Designing a minibinder for the sigma factor RpoE

Our target is RpoE from Labilithrix luteola, a sigma factor, one of the proteins that direct bacterial RNA polymerase to promoters.

The target sequence, which may cover only part of the protein: MSEAYDIAAIFRSYGQFVYTMLRSLGVGASDVDDAFQEVFVVIHRRLATYEERGTLRSWVYGICVRVAKDFRRRASRTREIATDEVPETIDTMTPAEHLGEQQARRILYAILDELDDDKRAVFVLFELEGLPMQEVAASLGCPVQTAYSRLRAAREAVDAALDRLRARRDVK

The starting binder, 77 residues long: SDDDDDERRERIRVALDLFRLAIEFWAEDRGDVQWRRIPEVLKNNLKRAFEESGDPDEDDLREFEELERRLRELLRQ

Predicted starting complex, target first:
Amino acid sequence: MSEAYDIAAIFRSYGQFVYTMLRSLGVGASDVDDAFQEVFVVIHRRLATYEERGTLRSWVYGICVRVAKDFRRRASRTREIATDEVPETIDTMTPAEHLGEQQARRILYAILDELDDDKRAVFVLFELEGLPMQEVAASLGCPVQTAYSRLRAAREAVDAALDRLRARRDVK
Amino acid sequence: SDDDDDERRERIRVALDLFRLAIEFWAEDRGDVQWRRIPEVLKNNLKRAFEESGDPDEDDLREFEELERRLRELLRQ
Repeated sequence: MSEAYDIAAIFRSYGQFVYTMLRSLGVGASDVDDAFQEVFVVIHRRLATYEERGTLRSWVYGICVRVAKDFRRRASRTREIATDEVPETIDTMTPAEHLGEQQARRILYAILDELDDDKRAVFVLFELEGLPMQEVAASLGCPVQTAYSRLRAAREAVDAALDRLRARRDVK
Repeated sequence: SDDDDDERRERIRVALDLFRLAIEFWAEDRGDVQWRRIPEVLKNNLKRAFEESGDPDEDDLREFEELERRLRELLRQ
């Protein structure tokens, strides 16, 4: 079977998703538009040579991871001040009032920001996107055993970040 | 001209294809807020690419201007 992938079908299927993926992979809000375009430029250029060796999804995700890593490296070299300085004013938040999607998203991003690039990528692909580990490893360009090792380390880092958030709430 | 100029022109042509697709998809799905933003992003990136080009292809410029006009009409609706 020789179904050719075309850029229009990929752009329709993944265009909105790529934004969410890049943010989860740590691309800041000020860079995400440029990173989005870079992902699809890479896809467009490489599509003619894409062989169906894995899934299209794992191929797209691998491009997202690589582009996000490049943009994160650029951001860390500049004097970009992420608004990482989240005010410590959430101590009065009530459970009944804080169910907003925006607040849940902030907590997730704060946890992911404590992970280095390798831990973050494996956690996003495996835990958030639900890829089987063989696809995660293909997306990351690493051996499967390396992906499992990174996942264990990522889970430990996420647990520690959650414990810190809970400890701050308990201190009142 | 050299390989760097050919690469720059190729990136512009790829970006034009993406810009055209984004406009078409937004025209088909006017309710999707995410698709409303994407054409504007690609337009602005193309403007920068043309400004940085020392010798942009005239057919590429004409296509960009047509796509800009098309986008403006969609925004008016």

The site is helical. One stretch of the target supplies Ile7, Ala8, Phe11, Arg12, Gly15, Gln16 and Tyr19. Another supplies Asp33, Asp34, Phe36, Gln37, Glu38, Phe40, Val41, His44 and Arg45. The binder faces them with its first two helices and the loop between.

All the structures and binding effects we will discuss are computed predictions, and none has been measured. Each trial mutates the best design so far, which we call the parent.

Trial 1. The Phe25Asp + Arg37Asn form of the binder is predicted to grip the target far less tightly. In the parent, Phe25 on helix 1 lies against the target's Ala8, Phe11 and Arg12, while Arg37 on helix 2 forms a salt bridge with the target's Asp33. The variant cannot be placed reliably. Losing either the aromatic surface or the charge pair could explain that, and we keep the parent.

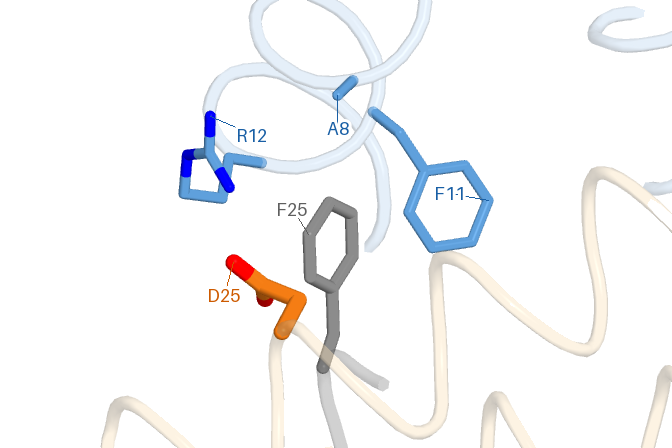
Phe25Asp beside the target's Ala8, Phe11 and Arg12, with the old side chain gray, the new one orange and target residues blue. In every panel, a dashed line is a polar contact in that particular model; the description keeps to bonds found in a majority of the models.

Trial 2. In terms of binding, Val14Leu + Asn45Asp presumably makes the binder far inferior to the parent. Val14 on helix 1 rests on the target's Val41 and His44, and Asn45 on helix 2 hydrogen-bonds to the target's Gln37. No dependable complex emerges. Leucine may crowd its neighbors, or aspartate may be repelled by the target's Asp33 and Asp34.

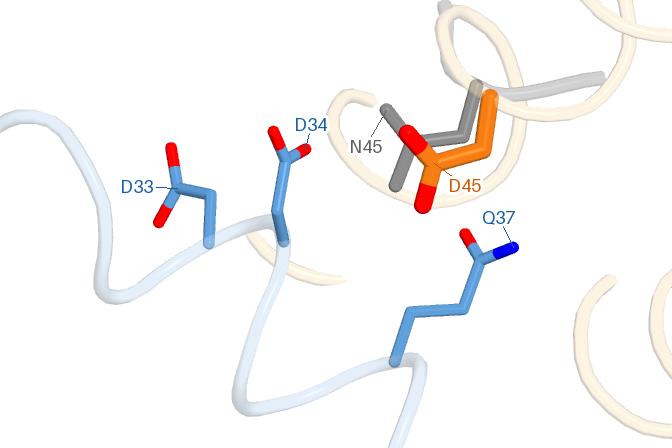
Asn45Asp, overlaid on the parent's pose, near the target's Asp33, Asp34 and Gln37.

Trial 3. With Trp35Tyr + Val41Arg, the binder is expected to end up binding worse. Both positions are on helix 2, where Trp35 covers the target's Phe11, Gly15 and Gln16, and the binder's Val41 touches the target's Asp33. The new arrangement is uncertain. Tyrosine offers a smaller ring system, and arginine, although it complements Asp33 in charge, may be too long for the space.

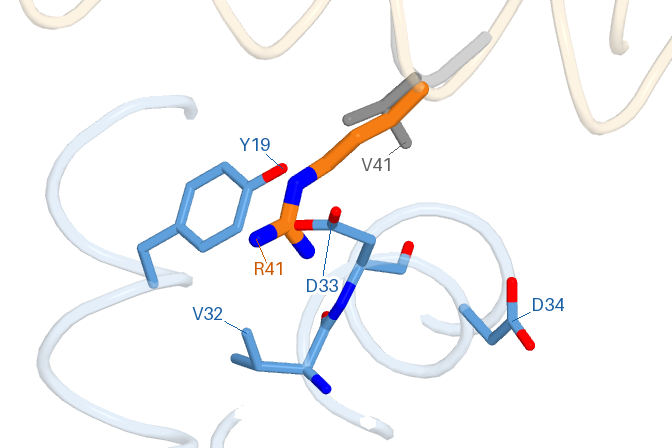
Val41Arg, overlaid on the parent's pose, with the target's Tyr19, Val32, Asp33 and Asp34.

Trial 4. The Val41Ala + Glu58Met variant's predicted affinity rises above the parent's. Ala41 still touches the target's Asp33, while position 58, on helix 3, has no lasting contact in either form. The binder's Asn45 gains a hydrogen bond to the backbone of Asp33, and its Glu10 pairs with the target's Arg45, though its Asp17 loses a hydrogen bond to the target's His44. Perhaps alanine lets helix 2 settle closer, but we cannot exclude a role for Met58. Both mutations go forward.

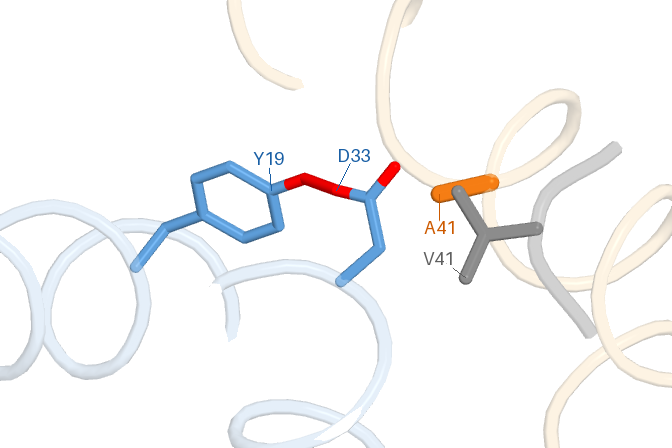
Val41Ala next to the target's Tyr19 and Asp33.

Trial 5. The modelled interaction between the target and the Arg37Ala + Asn45Val variant suffers. Ala37 keeps a contact with the target's Tyr19 but gives up the salt bridge to its Asp33. Val45 touches the target's Asp33 and Gln37, yet its side chain cannot make the hydrogen bonds that asparagine made to them. Helix 1 picks up contacts, but apparently these do not repay the polar interactions lost along helix 2.

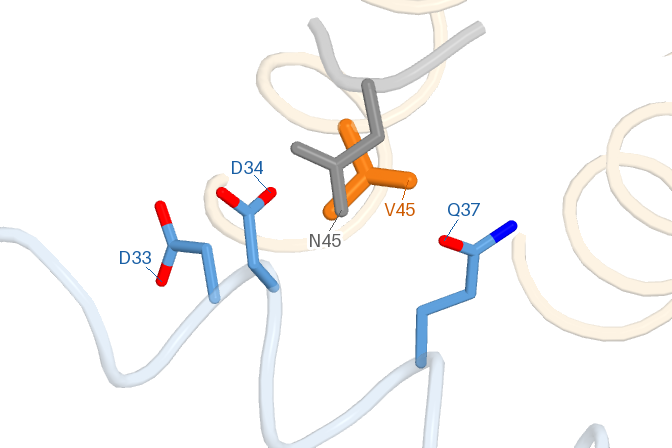
Asn45Val facing the target's Asp33, Asp34 and Gln37.

Trial 6. The Leu18Phe + Trp35Gln form is predicted to hold the target much more loosely. The parent's Leu18, on helix 1, sits against the target's Phe11 and Phe40, and its Trp35 spans the target's Phe11, Arg12 and Gln16. We get no trustworthy structure for the variant. Both mutations disturb the packing around Phe11, one adding bulk and the other replacing a broad ring with a flexible polar chain.

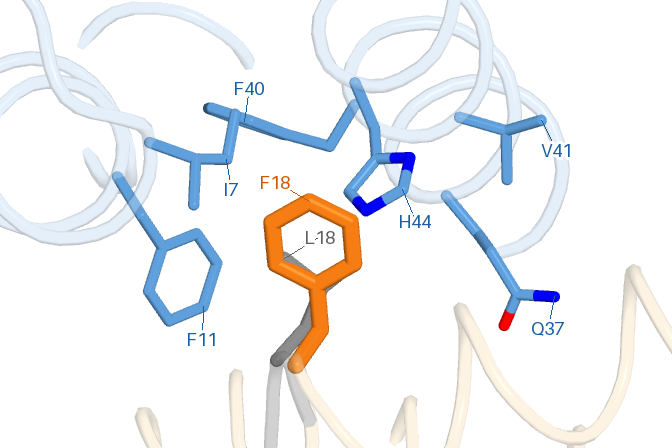
Leu18Phe among the target's Ile7, Phe11, Phe40 and neighboring residues.

Trial 7. For binding, Arg11Ala + Phe25Tyr presumably leaves the binder far behind the parent. The binder's Arg11, on helix 1, forms a salt bridge with the target's Glu38, despite lying near the target's positive Arg45. Alanine cannot make that bridge. Tyrosine keeps the ring at position 25 and adds a hydroxyl. Without a reliable model of the complex, this trial alone cannot separate the two effects.

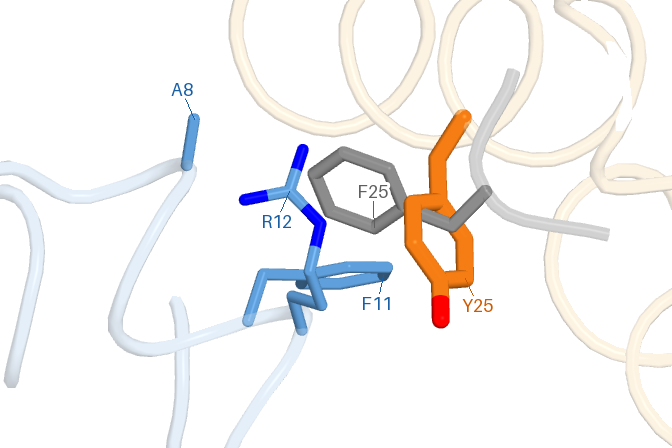
Phe25Tyr alongside the target's Ala8, Phe11 and Arg12.

Trial 8. As for Asp17His + Phe25Tyr, the binder is predicted to bind better. Tyr25 still packs against the target's Phe11 and Arg12, and now hydrogen-bonds to the backbone of its Ala8. Position 17 on helix 1 stays marginal, grazing the target's His44 before and its Ile7 afterward. The new hydrogen bond is an appealing explanation, though it is not tested alone. Since tyrosine fits here, Arg11Ala becomes the likelier cause of the loss in trial 7. This variant is our new parent.

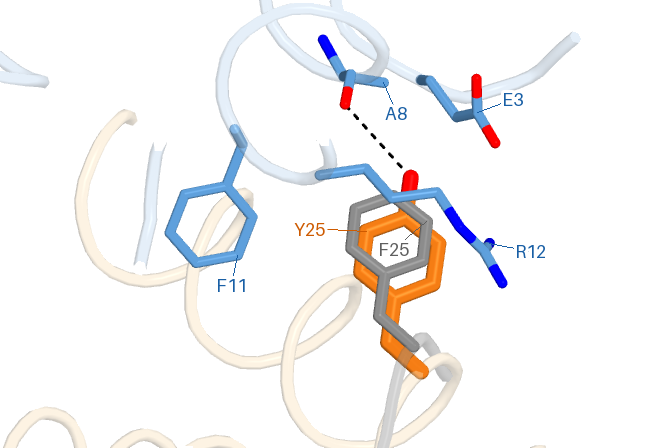
Phe25Tyr with the target's Glu3, Ala8, Phe11 and Arg12.

Trial 9. The Arg11Met + Ile38Phe variant's computed affinity sinks far below the parent's. Methionine retains much of arginine's length but has no charge for the target's Glu38. On helix 2, Ile38 fits against the target's Tyr19 and Phe36, where a rigid ring may be too large. The variant's position on the target is unresolved, so either mutation could be responsible.

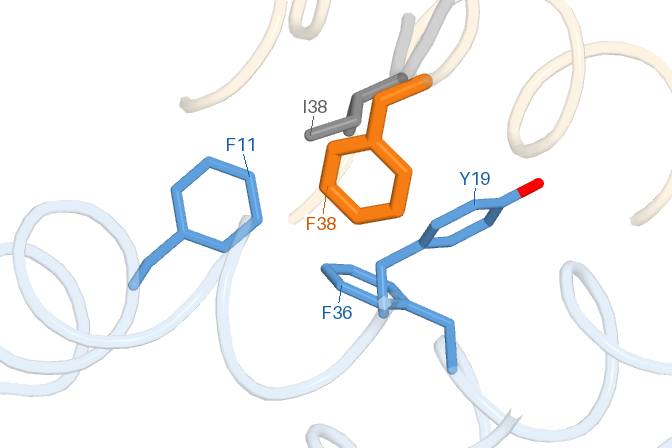
Ile38Phe near the target's Phe11, Tyr19 and Phe36.

Trial 10. The predicted interaction with the Glu7Asp + Asp32Asn + Gln34Gly + Ala49Gly variant benefits. Asp7 on helix 1 preserves the salt bridge to the target's Arg45, and Asn32 in the loop preserves the hydrogen bond to its Gln16. On helix 2, Gly34 only brushes Gln16, which glutamine packed against, and position 49 stays out of steady contact. The binder's Glu10 gains packing on the target's His44, while its Leu42 loses packing on the target's Gln37. These shifts do not clearly explain the gain, and we carry all four mutations forward.

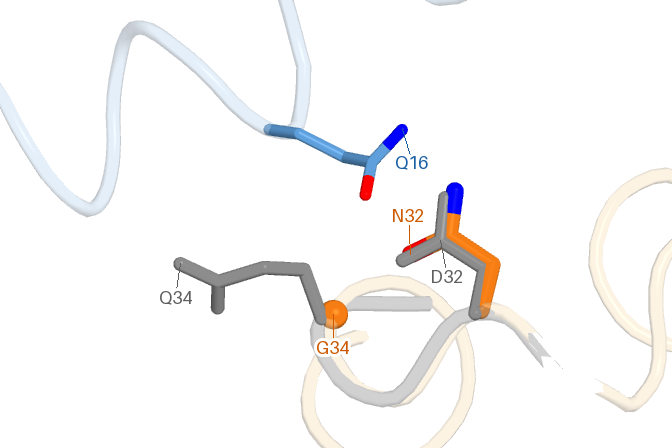
Gln34Gly and Asp32Asn around the target's Gln16, with the old binder overlaid on the new pose.

Trial 11. The Ala22Val + Ala41Leu form is expected to grip the target far less tightly. Ala22 on helix 1 touches the target's Phe11, and Ala41 on helix 2 touches its Asp33. No convincing complex is found. Where even a methyl group reaches the target, a branched side chain may push the surfaces apart, though we cannot tell at which position.

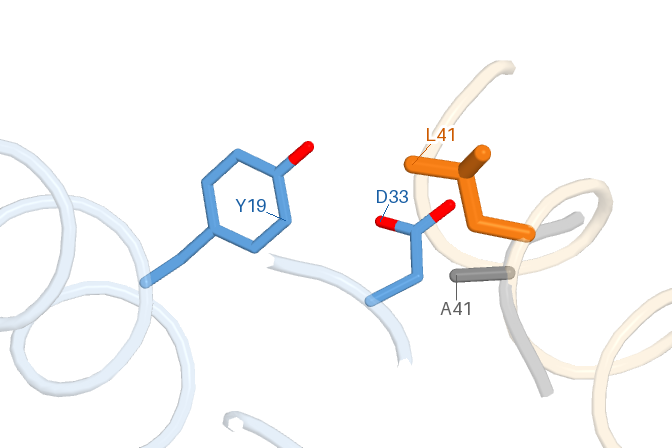
Ala41Leu, overlaid on the parent's pose, by the target's Tyr19 and Asp33.

Trial 12. In binding terms, Arg11Pro + Val14Ala + Leu18Lys + Asn45Lys presumably makes the binder greatly inferior. The variant has no reliable placement, and there are several possible reasons. Proline removes the bridge to the target's Glu38 and may bend helix 1. Alanine offers less surface to the target's Val41 and His44. Lys18 brings a charge to the target's Phe11 and Phe40, while Lys45 replaces the amide that bonded to its Asp33 and Gln37.

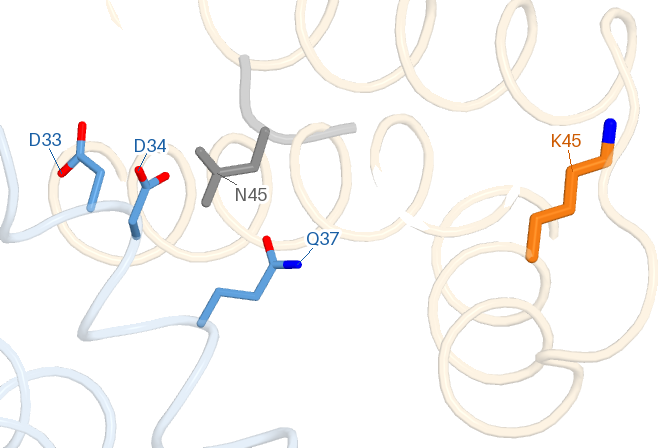
Asn45Lys, overlaid on the parent's pose, near the target's Asp33, Asp34 and Gln37.

Trial 13. With Asp5Glu + Pro39Gly, the binder ends up binding better in the prediction. Neither position makes a steady contact with the target, before or after, so the contacts offer no explanation. The effect may lie within the binder, since glutamate suits a helix such as helix 1 better than aspartate, and removing proline could relax helix 2. Both mutations join the parent.

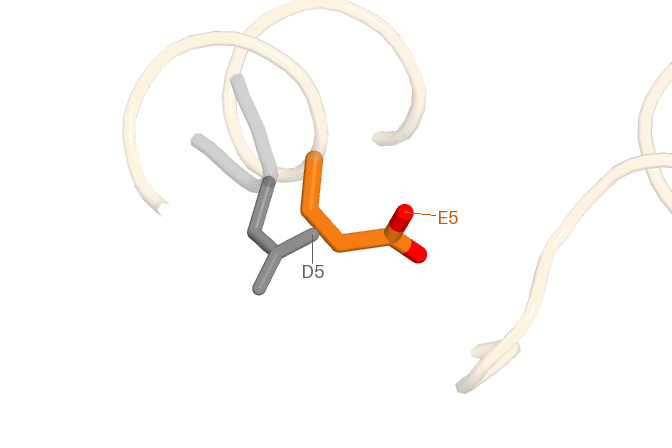
Asp5Glu, with no target residue close enough to be drawn.

Trial 14. The Leu18Phe + Leu21Met + Tyr25Asp + Arg37Lys variant's modelled affinity falls far below the parent's. Phe18 still meets the target's Ile7, Phe11 and Phe40, and Met21 still meets its Ala8 and Phe11. Asp25 gains a salt bridge with the target's Arg12 but loses the Phe11 packing and the bond to the Ala8 backbone. Arg37 has no steady partner by now, whereas Lys37 reaches the target's Glu88. The binder's Glu10 and Val14 also lose contacts with the target's His44 and Phe40, respectively. New salt bridges seem not to make up for disturbed packing.

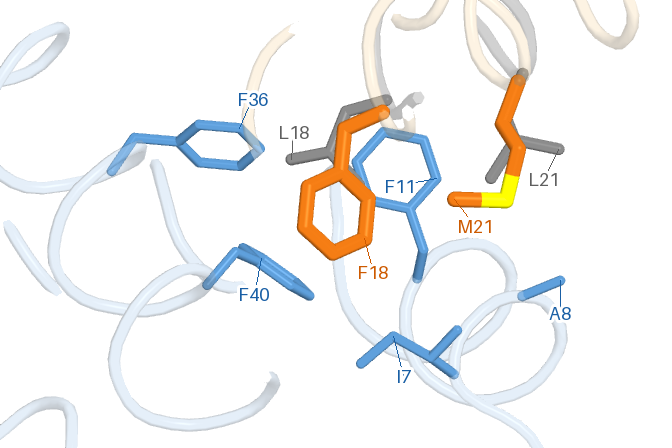
Leu18Phe and Leu21Met against the target's Ile7, Ala8, Phe11, Phe36 and Phe40.

Trial 15. The predicted interaction with the Leu18Ala + Leu42Trp variant suffers badly. Ala18 keeps the target's Phe11 and Phe40 but no longer reaches its Ile7. On helix 2, Leu42 only skims the target's Phe11 and Phe36, whereas tryptophan presses on its Phe36, Gln37 and Phe40. Despite some added packing elsewhere, the binder's Glu10 lets go of the target's His44, and its Asn45 loses the bond to the target's Asp33 backbone. Moving bulk between the helices may unseat the binder.

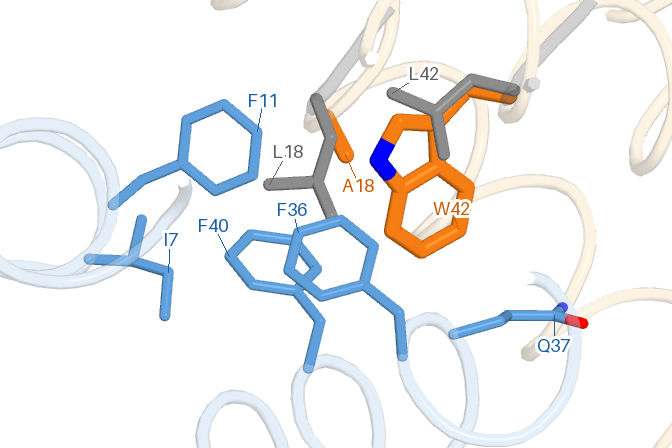
Leu18Ala and Leu42Trp among the target's Ile7, Phe11, Phe36, Gln37 and Phe40.

Trial 16. The Ala22Ile + Glu28Tyr + Ala41Tyr + Asn45Lys form is predicted to grip the target far more weakly, and its placement is uncertain. Both alanines grow considerably, facing the target's Phe11 and Asp33. Tyr28 on helix 1 cannot keep glutamate's salt bridge with the target's Arg12, and Lys45 again removes the hydrogen-bonding amide. Any of these changes could contribute.

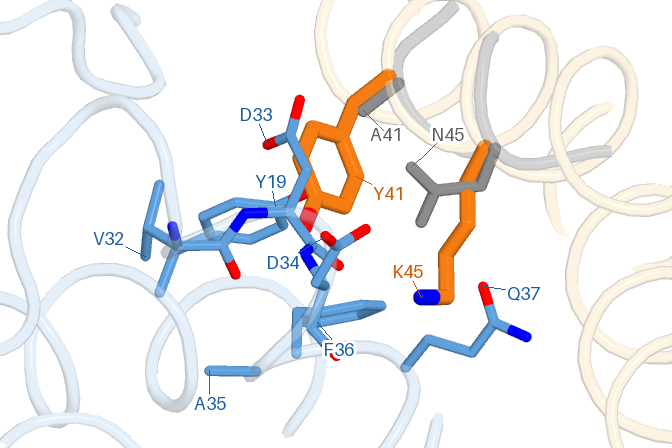
Ala41Tyr and Asn45Lys, overlaid on the parent's pose, with the target's Tyr19 and its stretch from Val32 to Gln37.

Trial 17. In terms of binding, Ala41Glu + Leu42Tyr presumably puts the binder far below the parent. Glu41 still touches the target's Asp33, but now sets one negative charge beside another. Tyr42 packs against the target's Phe11, Phe36 and Gln37, more fully than leucine does. Yet the binder's Asn45 loses its bond to the Asp33 backbone, as in trial 15. Repulsion, extra bulk or both may displace helix 2.

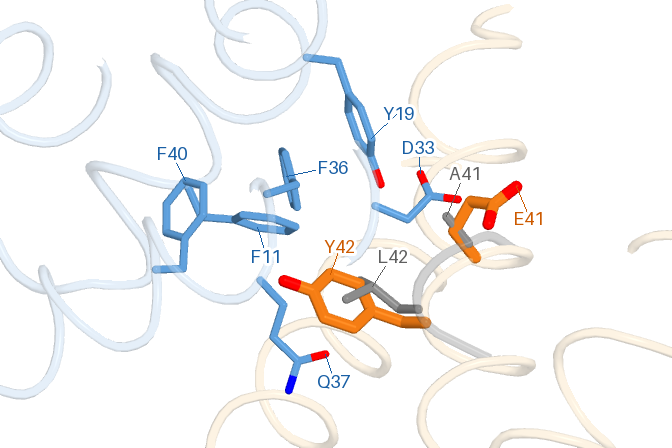
Leu42Tyr and Ala41Glu beside the target's Phe11, Tyr19, Asp33, Phe36, Gln37 and Phe40.

Trial 18. As for Ala22Val + Asn32Tyr, the binder is expected to bind much worse, and no dependable complex is obtained. Valine again enlarges the side chain facing the target's Phe11. In the loop, a bulky ring replaces the asparagine that hydrogen-bonds to the target's Gln16. Crowding at position 22 would fit trials 11 and 16 too, but that position never changes alone.

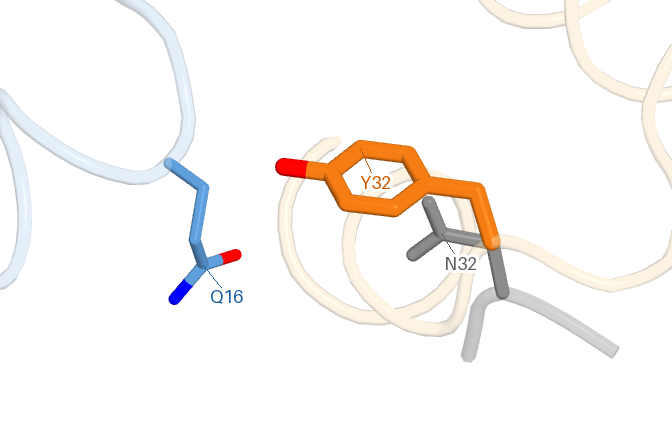
Asn32Tyr next to the target's Gln16.

The best design overall comes from trial 13 and includes the mutations of trials 4, 8 and 10. It is predicted to bind far better than the starting binder, with a confidently modelled interface.

Its sequence: SDDDEDDRRERIRVALHLFRLAIEYWAEDRGNVGWRRIGEALKNNLKRGFEESGDPDMDDLREFEELERRLRELLRQ

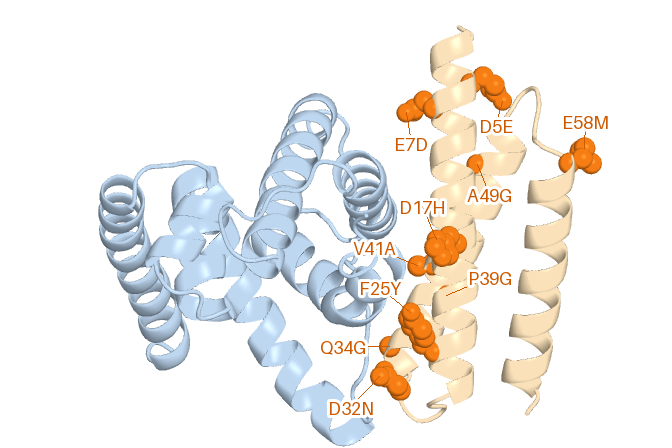
The final complex, with the target pale blue, the binder pale orange and side chains that differ from the start shown as orange spheres.

So what does this target want? Because mutations come in groups, our answers for single positions are inferences. The predictions favor a closely fitted nonpolar center, with the binder's Leu18, Leu21, Ala22, Tyr25, Trp35 and Ile38 gathered around the target's Phe11, and the binder's Val14 against the target's Phe40, Val41 and His44. Position 25 appears to want an aromatic ring, with tyrosine adding a backbone hydrogen bond.

Around that center, they favor matched polar partners. The binder's Asp7 and Glu10 pair with the target's Arg45, Arg11 with the target's Glu38, Glu28 with the target's Arg12, and Arg48 with the target's Asp34. Asparagine serves at binder position 32, facing the target's Gln16, and at 45, facing its Gln37 and the backbone of its Asp33.

The predictions argue against anything larger than alanine at binder positions 22 and 41, aromatic rings at 38 and 42, and negative charge at 25 or beside the target's Asp33. They also discourage replacing the binder's Arg11, Leu18, Trp35 or Asn45. Above all, they favor side chains that fit the available space while leaving the surrounding hydrogen bonds intact.